# Mutating a minibinder against a fumarase C C-terminal domain protein

The most distinctive residue at this site was a glycine, lying without a side chain on a helical face among leucine, isoleucine and tyrosine. The target was a bacterial fumarase C C-terminal domain-containing protein, possibly just one domain of it, and the binder was a helical design of 78 residues.

Target sequence: MPNCKDRDCKVSLAPGAVYIAARIIEMFDQPTMAIQALKTANLTVDDFSQAAECDLEILRPYMQALPKGK

Starting binder: PSPKSIINAAKYLIKETKDPSLRILLLFNKQIAKAMLAIITDREEILRNLFKDNPDVSEEEKKEVRELIEKYYKKLNQ

Backbone model:
């Protein structure tokens, strides 16, 4: 995929990226790497509207490390 | 999210990350999502062949069978 810079690309990418980040925490206990993955995609909390709530719950203790966006 | 969307996200993150340890974890997740997709695809192929080989099965019966199999897989994943 080309660089994911627009909002539609980020909203489309976010559910998969959030899923992977949650699994990195859940399976490997690596919250720093999970957050780094989300930062690598330039995702902010505003991009998570279509992400699964169960995945976001796993991320919630660490979401302070992400840029808010809004 | 669907296994295809997970695979696509993993591909993007693998390409963009500099950290080798993170890349390995992303590759692991990509392979798990590919396995999930193969299981889903294989299940649909089995059902298609079963219904092809048993043409007397009504559309309502096909729907019931799919629902039963879906419930079974949901139980396995709990």
């Amino acid at each position: 995929m080309p660089n994911c810079k627009d909002r539609d690309c980020k909203v489309s990418l976010a559910p998969g990226a959030v899923y992977i980040a949650a699994r990195i925490i859940e399976m490997f206990d690596q919250p720093t790497m999970a957050i780094q993955a989300l930062k690598t995609a330039n995702l902010t909390v505003d991009d998570f509207s279509q992400a699964a709530e169960c995945d976001l719950e796993i991320l919630r203790p660490y979401m302070q490390a992400l840029p808010k966006g809004k | 999210p669907s296994p295809k969307s997970i695979i696509n996200a993993a591909k993007y993150l693998i390409k963009e990350t500099k950290d080798p340890s993170l890349r390995i974890l992303l590759l692991f997740n990509k392979q798990i999502a590919k396995a999930m997709l193969a299981i889903i695809t294989d299940r649909e192929e089995i059902l298609r062949n079963l219904f092809k080989d048993n043409p007397d099965v009504s559309e309502e019966e096909k729907k019931e069978v799919r629902e039963l199999i879906e419930k079974y897989y949901k139980k396995l994943n709990q």

All structures and outcomes here came from computation, so the verdicts reflect predicted interface quality and no measured affinity.

In the starting model, binder helix 1 lay against target Leu13, Gly16, Tyr19 and Ile20 and reached across to target Ala37, Thr40 and Ala41. Binder helix 2 met target Ile20, Ile24, Phe28, Met33, Gln36 and Ala37. Each round made one binder mutation in the best design so far, called the reference.

## 1. A10N

A10N was predicted to bind worse than the starting design. Binder Ala10, in helix 1, only grazed target Ile20, whereas asparagine rested against it. Binder Leu13 also gained contact with target Ile20, and binder Leu25 with target Met33. The added contact did not pay, possibly because a hydrocarbon side chain offers an amide no hydrogen-bond partner.

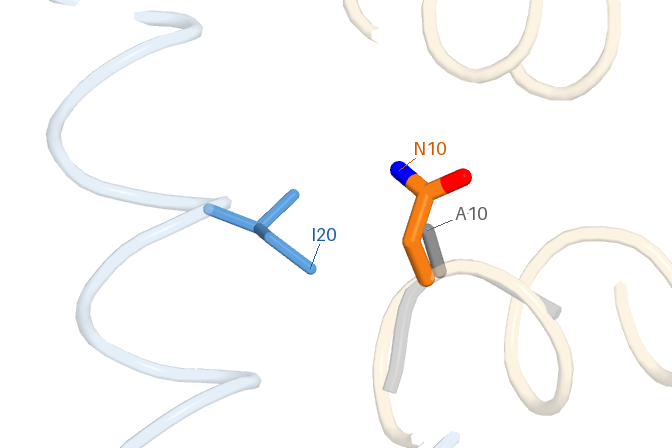
A10N beside target Ile20, with the old side chain in gray, the new one in orange and target residues in blue, as in all close-ups. These views use one predicted model apiece and draw its polar contacts as dashes; the text counts only contacts that most of the models share.

## 2. A9G

A9G was inferior by the score. Binder Ala9, in helix 1, had set its methyl group against target Gly16, and the glycine variant could not be placed reliably. Removing the methyl probably left a gap, and glycine also tends to destabilize helices.

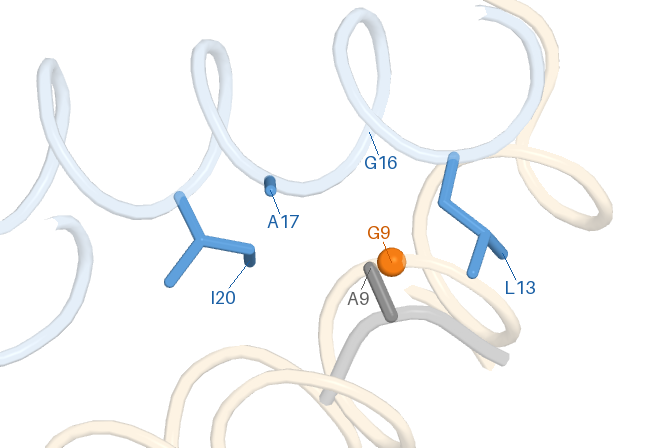
A9G with target Leu13, Gly16, Ala17 and Ile20.

## 3. Y12D

Y12D underperformed badly in silico. Binder Tyr12, in helix 1, had covered target Leu13, and with aspartate the binding mode became uncertain. A short, charged side chain is presumably a poor substitute for an aromatic ring over a leucine.

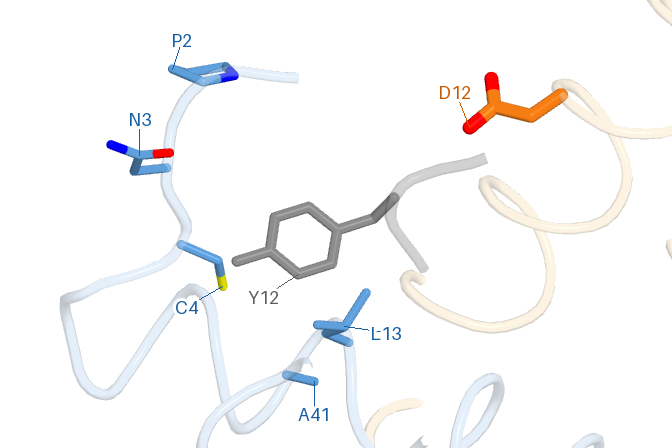
Y12D laid onto the earlier design's pose, with target Pro2, Asn3, Cys4, Leu13 and Ala41.

## 4. A9Q

A9Q was a much poorer predicted binder. The fit of binder Ala9 against target Gly16 gave way to an unreliable model. Glycine lets a neighboring helix come very close, which probably left no room for a long, polar glutamine.

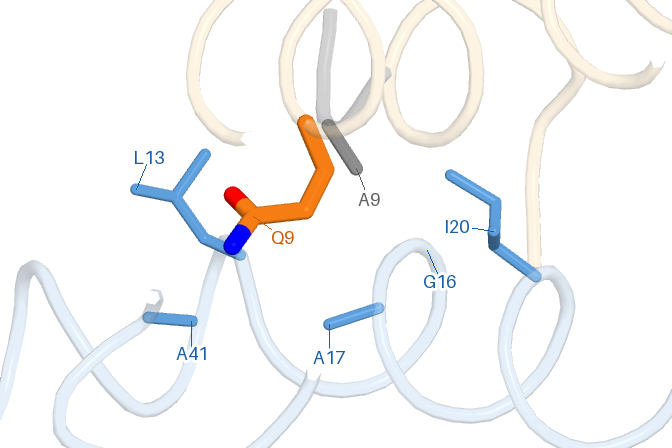
A9Q with target Leu13, Gly16, Ala17, Ile20 and Ala41.

## 5. I6L

I6L was predicted to be deleterious. Binder Ile6, in helix 1, had nestled against target Tyr19 and Ile20, while leucine yielded no trustworthy arrangement. The two residues are isomers with different branch points, so shape seemed to matter here beyond hydrophobicity.

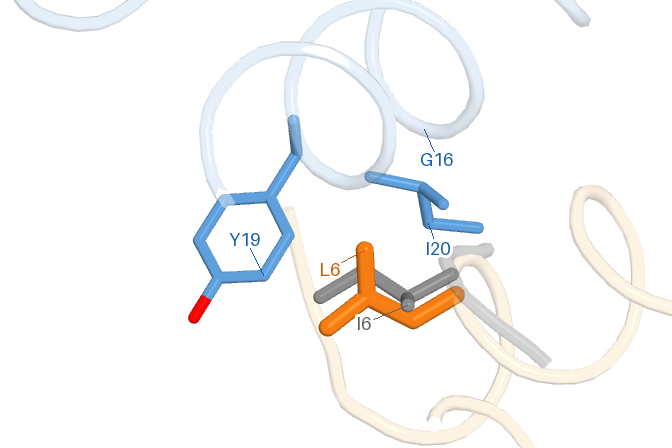
I6L with target Gly16, Tyr19 and Ile20.

## 6. I32L

I32L was predicted to be neutral, and the reference stayed as it was. Binder Ile32, in helix 2, had no consistent target contact, and leucine merely brushed target Met27. At the rim of the interface, the same swap as in round 5 apparently mattered little.

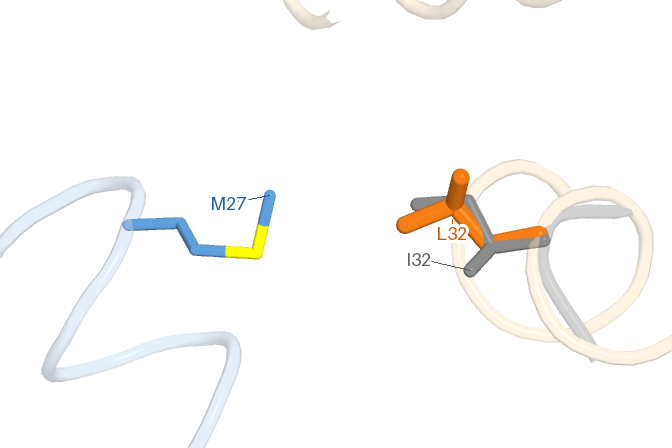
I32L near target Met27.

## 7. P1W

With P1W, the design was predicted to bind worse. Binder Pro1, in the N-terminal loop, had leaned on target Pro15 and Tyr19, and the tryptophan variant had no dependable placement. Proline's compact ring stacks well on aromatics, and a bulky indole may not have fitted the same niche.

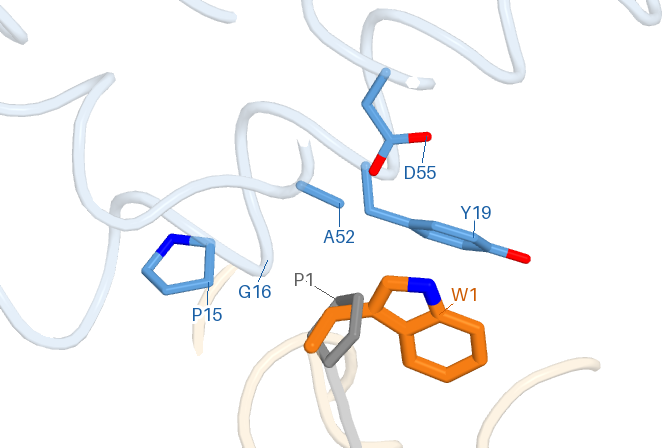
P1W with target Pro15, Gly16, Tyr19, Ala52 and Asp55.

## 8. A10F

A10F underperformed the reference in silico. Where binder Ala10 had lightly touched target Ile20, phenylalanine left the complex poorly defined. Since this residue was nonpolar, the result suggested that size, more than polarity, was the difficulty it shared with asparagine.

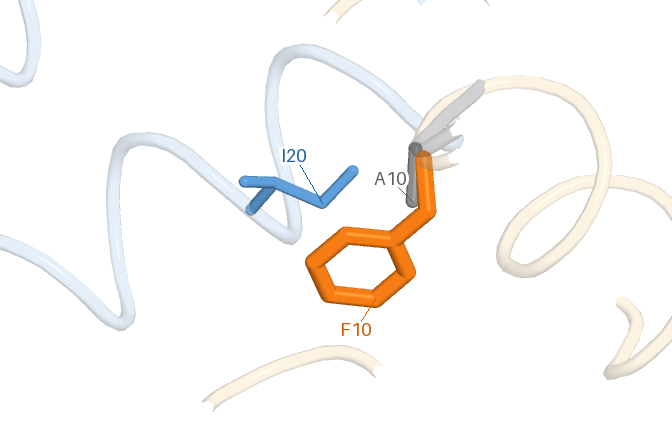
A10F beside target Ile20.

## 9. A10I

A10I was a poorer predicted binder. Isoleucine might seem a natural partner for target Ile20, but replacing the glancing contact of binder Ala10 gave no credible docked structure. Even a medium-sized aliphatic residue appeared to be too much here.

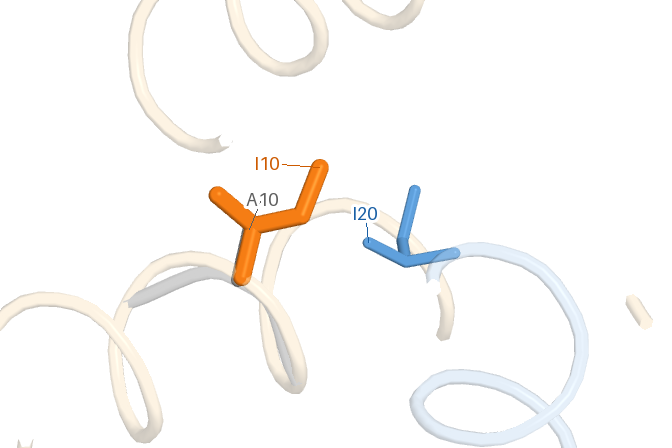
A10I beside target Ile20.

## 10. L13Y

L13Y was far inferior by the score. Binder Leu13, in helix 1, had sat on the patch formed by target Ala37, Thr40 and Ala41. With tyrosine the position of the binder was uncertain, plausibly because a long, rigid ring could not settle among those short side chains.

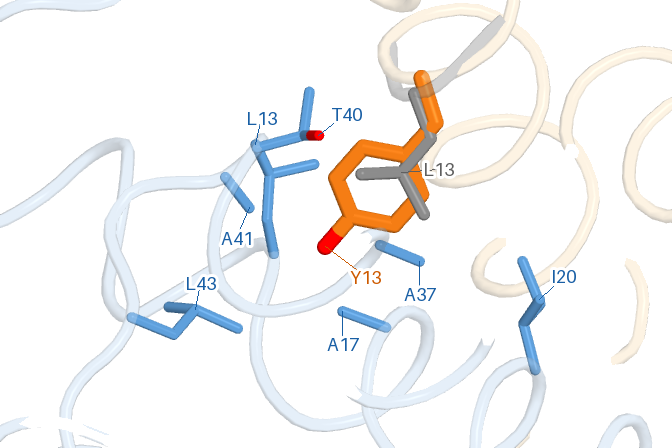
L13Y with target Leu13, Ala17, Ile20, Ala37, Thr40, Ala41 and Leu43.

## 11. A9I

A9I was predicted to be strongly deleterious. Isoleucine kept the nonpolar character of binder Ala9, yet no reliable fit against target Gly16 emerged. Together with glutamine, this pointed to crowding as the likely problem.

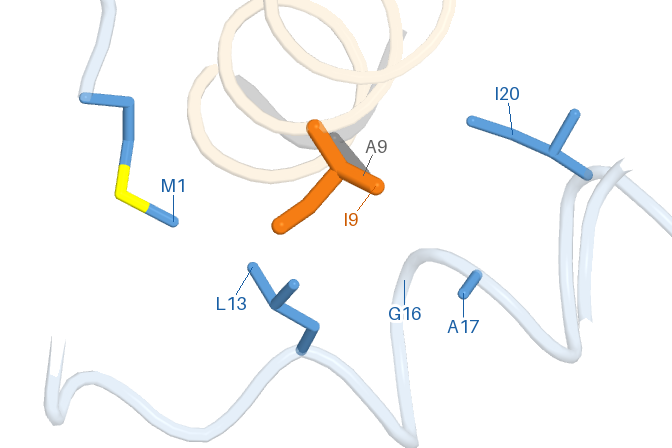
A9I with target Met1, Leu13, Gly16, Ala17 and Ile20.

## 12. L13E

L13E was predicted to bind far worse. Glutamate is closer in size to binder Leu13 than tyrosine is, but it too produced no convincing complex. Burying a carboxylate against target Ala37, Thr40 and Ala41 would probably be costly, so the position seemed to need both leucine's shape and its nonpolar surface.

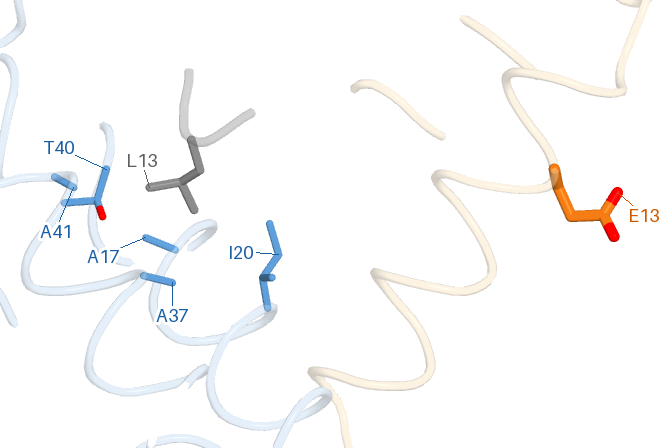
L13E laid onto the earlier design's pose, with target Ala17, Ile20, Ala37, Thr40 and Ala41.

## 13. A9Y

A9Y underperformed by a wide margin in silico. Tyrosine in place of binder Ala9, opposite target Gly16, left the docking unresolved. Every larger residue tried here had fared much worse and glycine plainly worse, consistent with a space suited to a single methyl group.

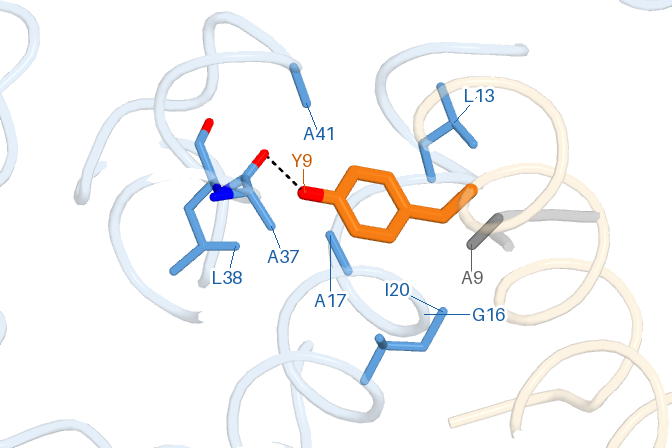
A9Y with target Leu13, Gly16, Ala17, Ile20, Ala37, Leu38 and Ala41.

## 14. M36E

M36E was predicted to bind far better and became the reference. Binder Met36, in helix 2, had only skimmed target Tyr19, and glutamate made no persistent target contact. Elsewhere, binder Leu25 gained contacts with target Gln30 and Met33.

Those changes did not readily explain so large a gain, especially as the Met33 contact had also appeared with A10N. Glutamate may have suited a solvent-facing position better than methionine, but that remained an inference.

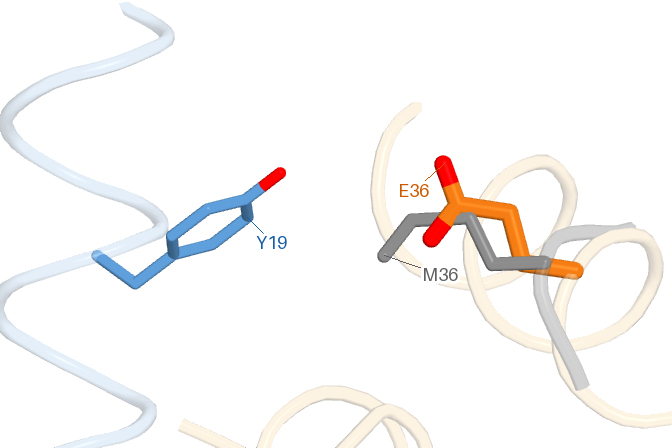
M36E near target Tyr19.

## 15. Y73F

Y73F was superior by the score and was carried forward alongside M36E. Neither binder Tyr73, in helix 4, nor its replacement held a steady contact with the target, and binder Leu25 lost its contact with target Gln30. The interface did not account for the gain. Removing the hydroxyl may have improved the binder's own packing.

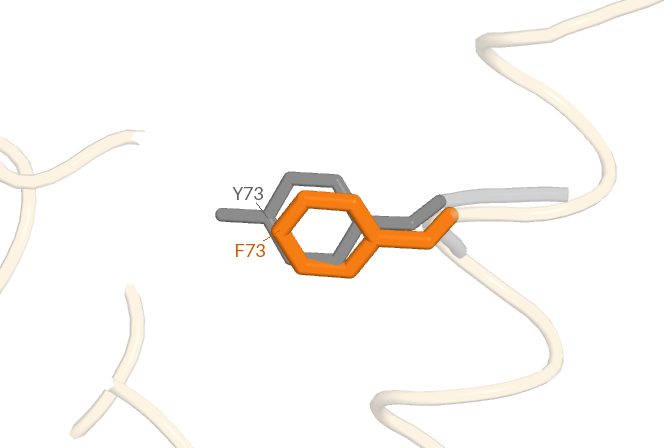
Y73F, with no target residue close enough to be drawn.

## 16. D19Y

D19Y was a far poorer predicted binder than the M36E+Y73F reference. Binder Asp19, in the loop between helices 1 and 2, had just reached target Met33, while tyrosine lay against target Gln36. Binder Tyr12 gained contacts with target Cys4 and Ala41, and binder Leu13 with target Ala17.

Meanwhile, binder Leu25 lost target Met33, and binder Leu68 lost target Phe28. This pattern suggested a tilt toward helix 1 at the expense of the other hydrophobic contacts. Aspartate often caps the start of a helix, a role that may also have been lost.

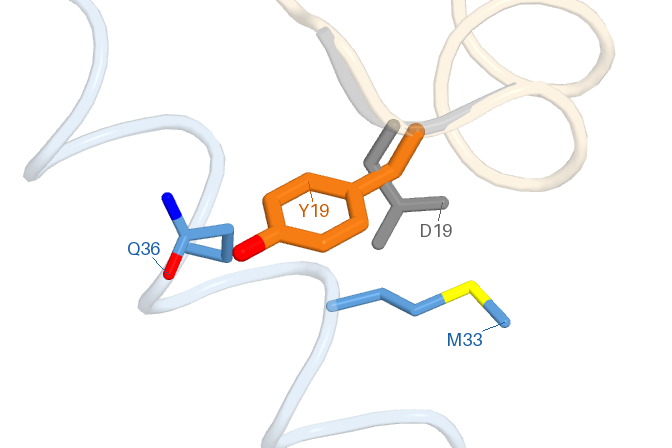
D19Y with target Met33 and Gln36.

## 17. K71I

K71I outperformed the reference in silico and was kept, giving M36E+Y73F+K71I. Binder Lys71, in helix 4, had made no lasting target contact, whereas isoleucine pressed against target Phe28. Binder Lys75 also picked up target Met27, which binder Phe28 let go. A branched hydrocarbon probably covered the target's aromatic ring better than a flexible, charged lysine could.

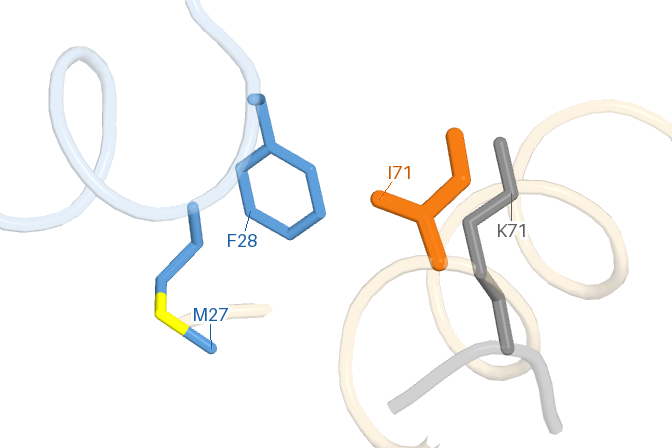
K71I with target Met27 and Phe28.

## 18. A10V

A10V was inferior to the new reference by the score. Valine turned the faint touch of binder Ala10 on target Ile20 into a firm contact, and binder Lys15 met target Pro2 and hydrogen-bonded to its backbone. However, binder Leu13 lost target Thr40 and Ala41, and binder Asp19 lost a hydrogen bond to target Gln36. The added bulk may have levered helix 1 out of its seat, in keeping with the other enlargements here.

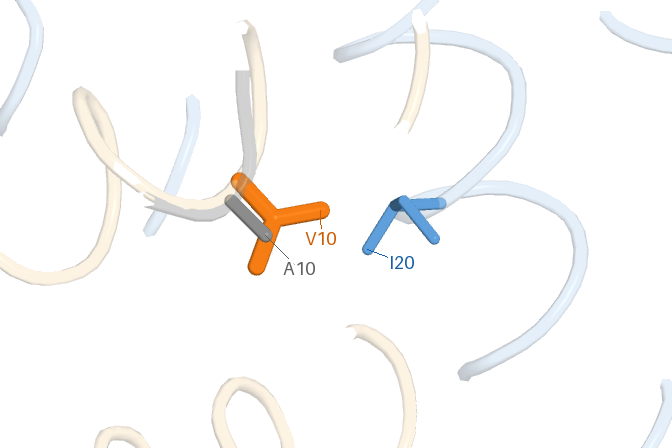
A10V beside target Ile20.

## 19. F28I

F28I was about level with the reference by the score and was not adopted. Binder Phe28, in helix 2, had rested on target Phe28. Isoleucine scarcely reached that ring, and binder Ile71 lost it too. New contacts of binder Ser21, Leu25 and Leu76, with target Met33, Gln30 and Met27 respectively, may have compensated.

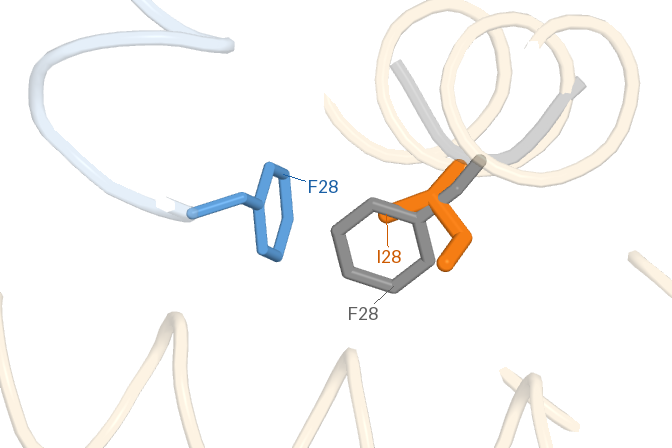
Binder mutation F28I beside target Phe28.

## The best design

The best design was M36E+Y73F+K71I, predicted to bind far better than the start and with a confidently modelled interface.

Final binder: PSPKSIINAAKYLIKETKDPSLRILLLFNKQIAKAELAIITDREEILRNLFKDNPDVSEEEKKEVRELIEIYFKKLNQ

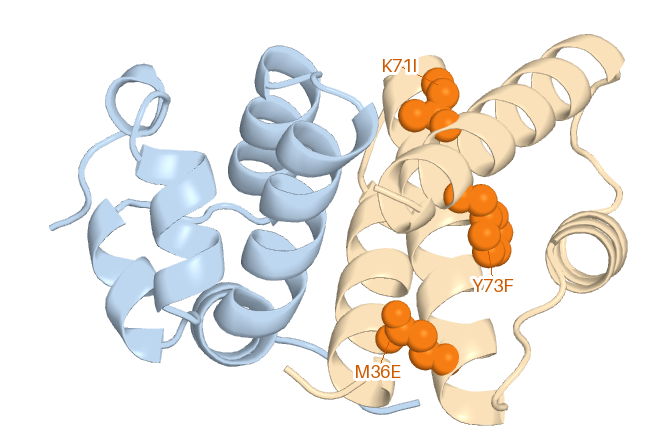
The whole final complex, with the target in pale blue, the binder in pale orange and side chains that differ from the start as orange spheres.

## What this target wants from a binder

The predictions favored a close, nonpolar fit along the binder's N-terminus and helix 1: Pro1 on target Pro15 and Tyr19, Ile6 on target Tyr19 and Ile20, and Ala9 opposite target Gly16. They also favored a small Ala10 beside target Ile20, an aromatic Tyr12 over target Leu13, and binder Leu13 on target Ala37, Thr40 and Ala41.

In the final model, binder Asp19 hydrogen-bonded to target Gln36. Binder Leu22 covered target Met33, Gln36 and Ala37, binder Leu25 met target Ile24, Phe28 and Met33, and binder Asn29 touched target Ile20, though these three positions were never varied. Binder Phe28, Leu68 and Ile71 surrounded target Phe28, while binder Tyr72 and Lys75 lay against target Met27.

The predictions favored a hydrophobic isoleucine at binder position 71 and tolerated the aliphatic swaps at 28 and 32. They also preferred glutamate at 36 and phenylalanine at 73, neither in steady contact with the target. They argued against extra bulk at binder positions 1, 9, 10, 13 and 19, acidic residues at 12 and 13, glycine at 9 and leucine at 6. Above all, they disfavored new contacts that came at the cost of the existing fit.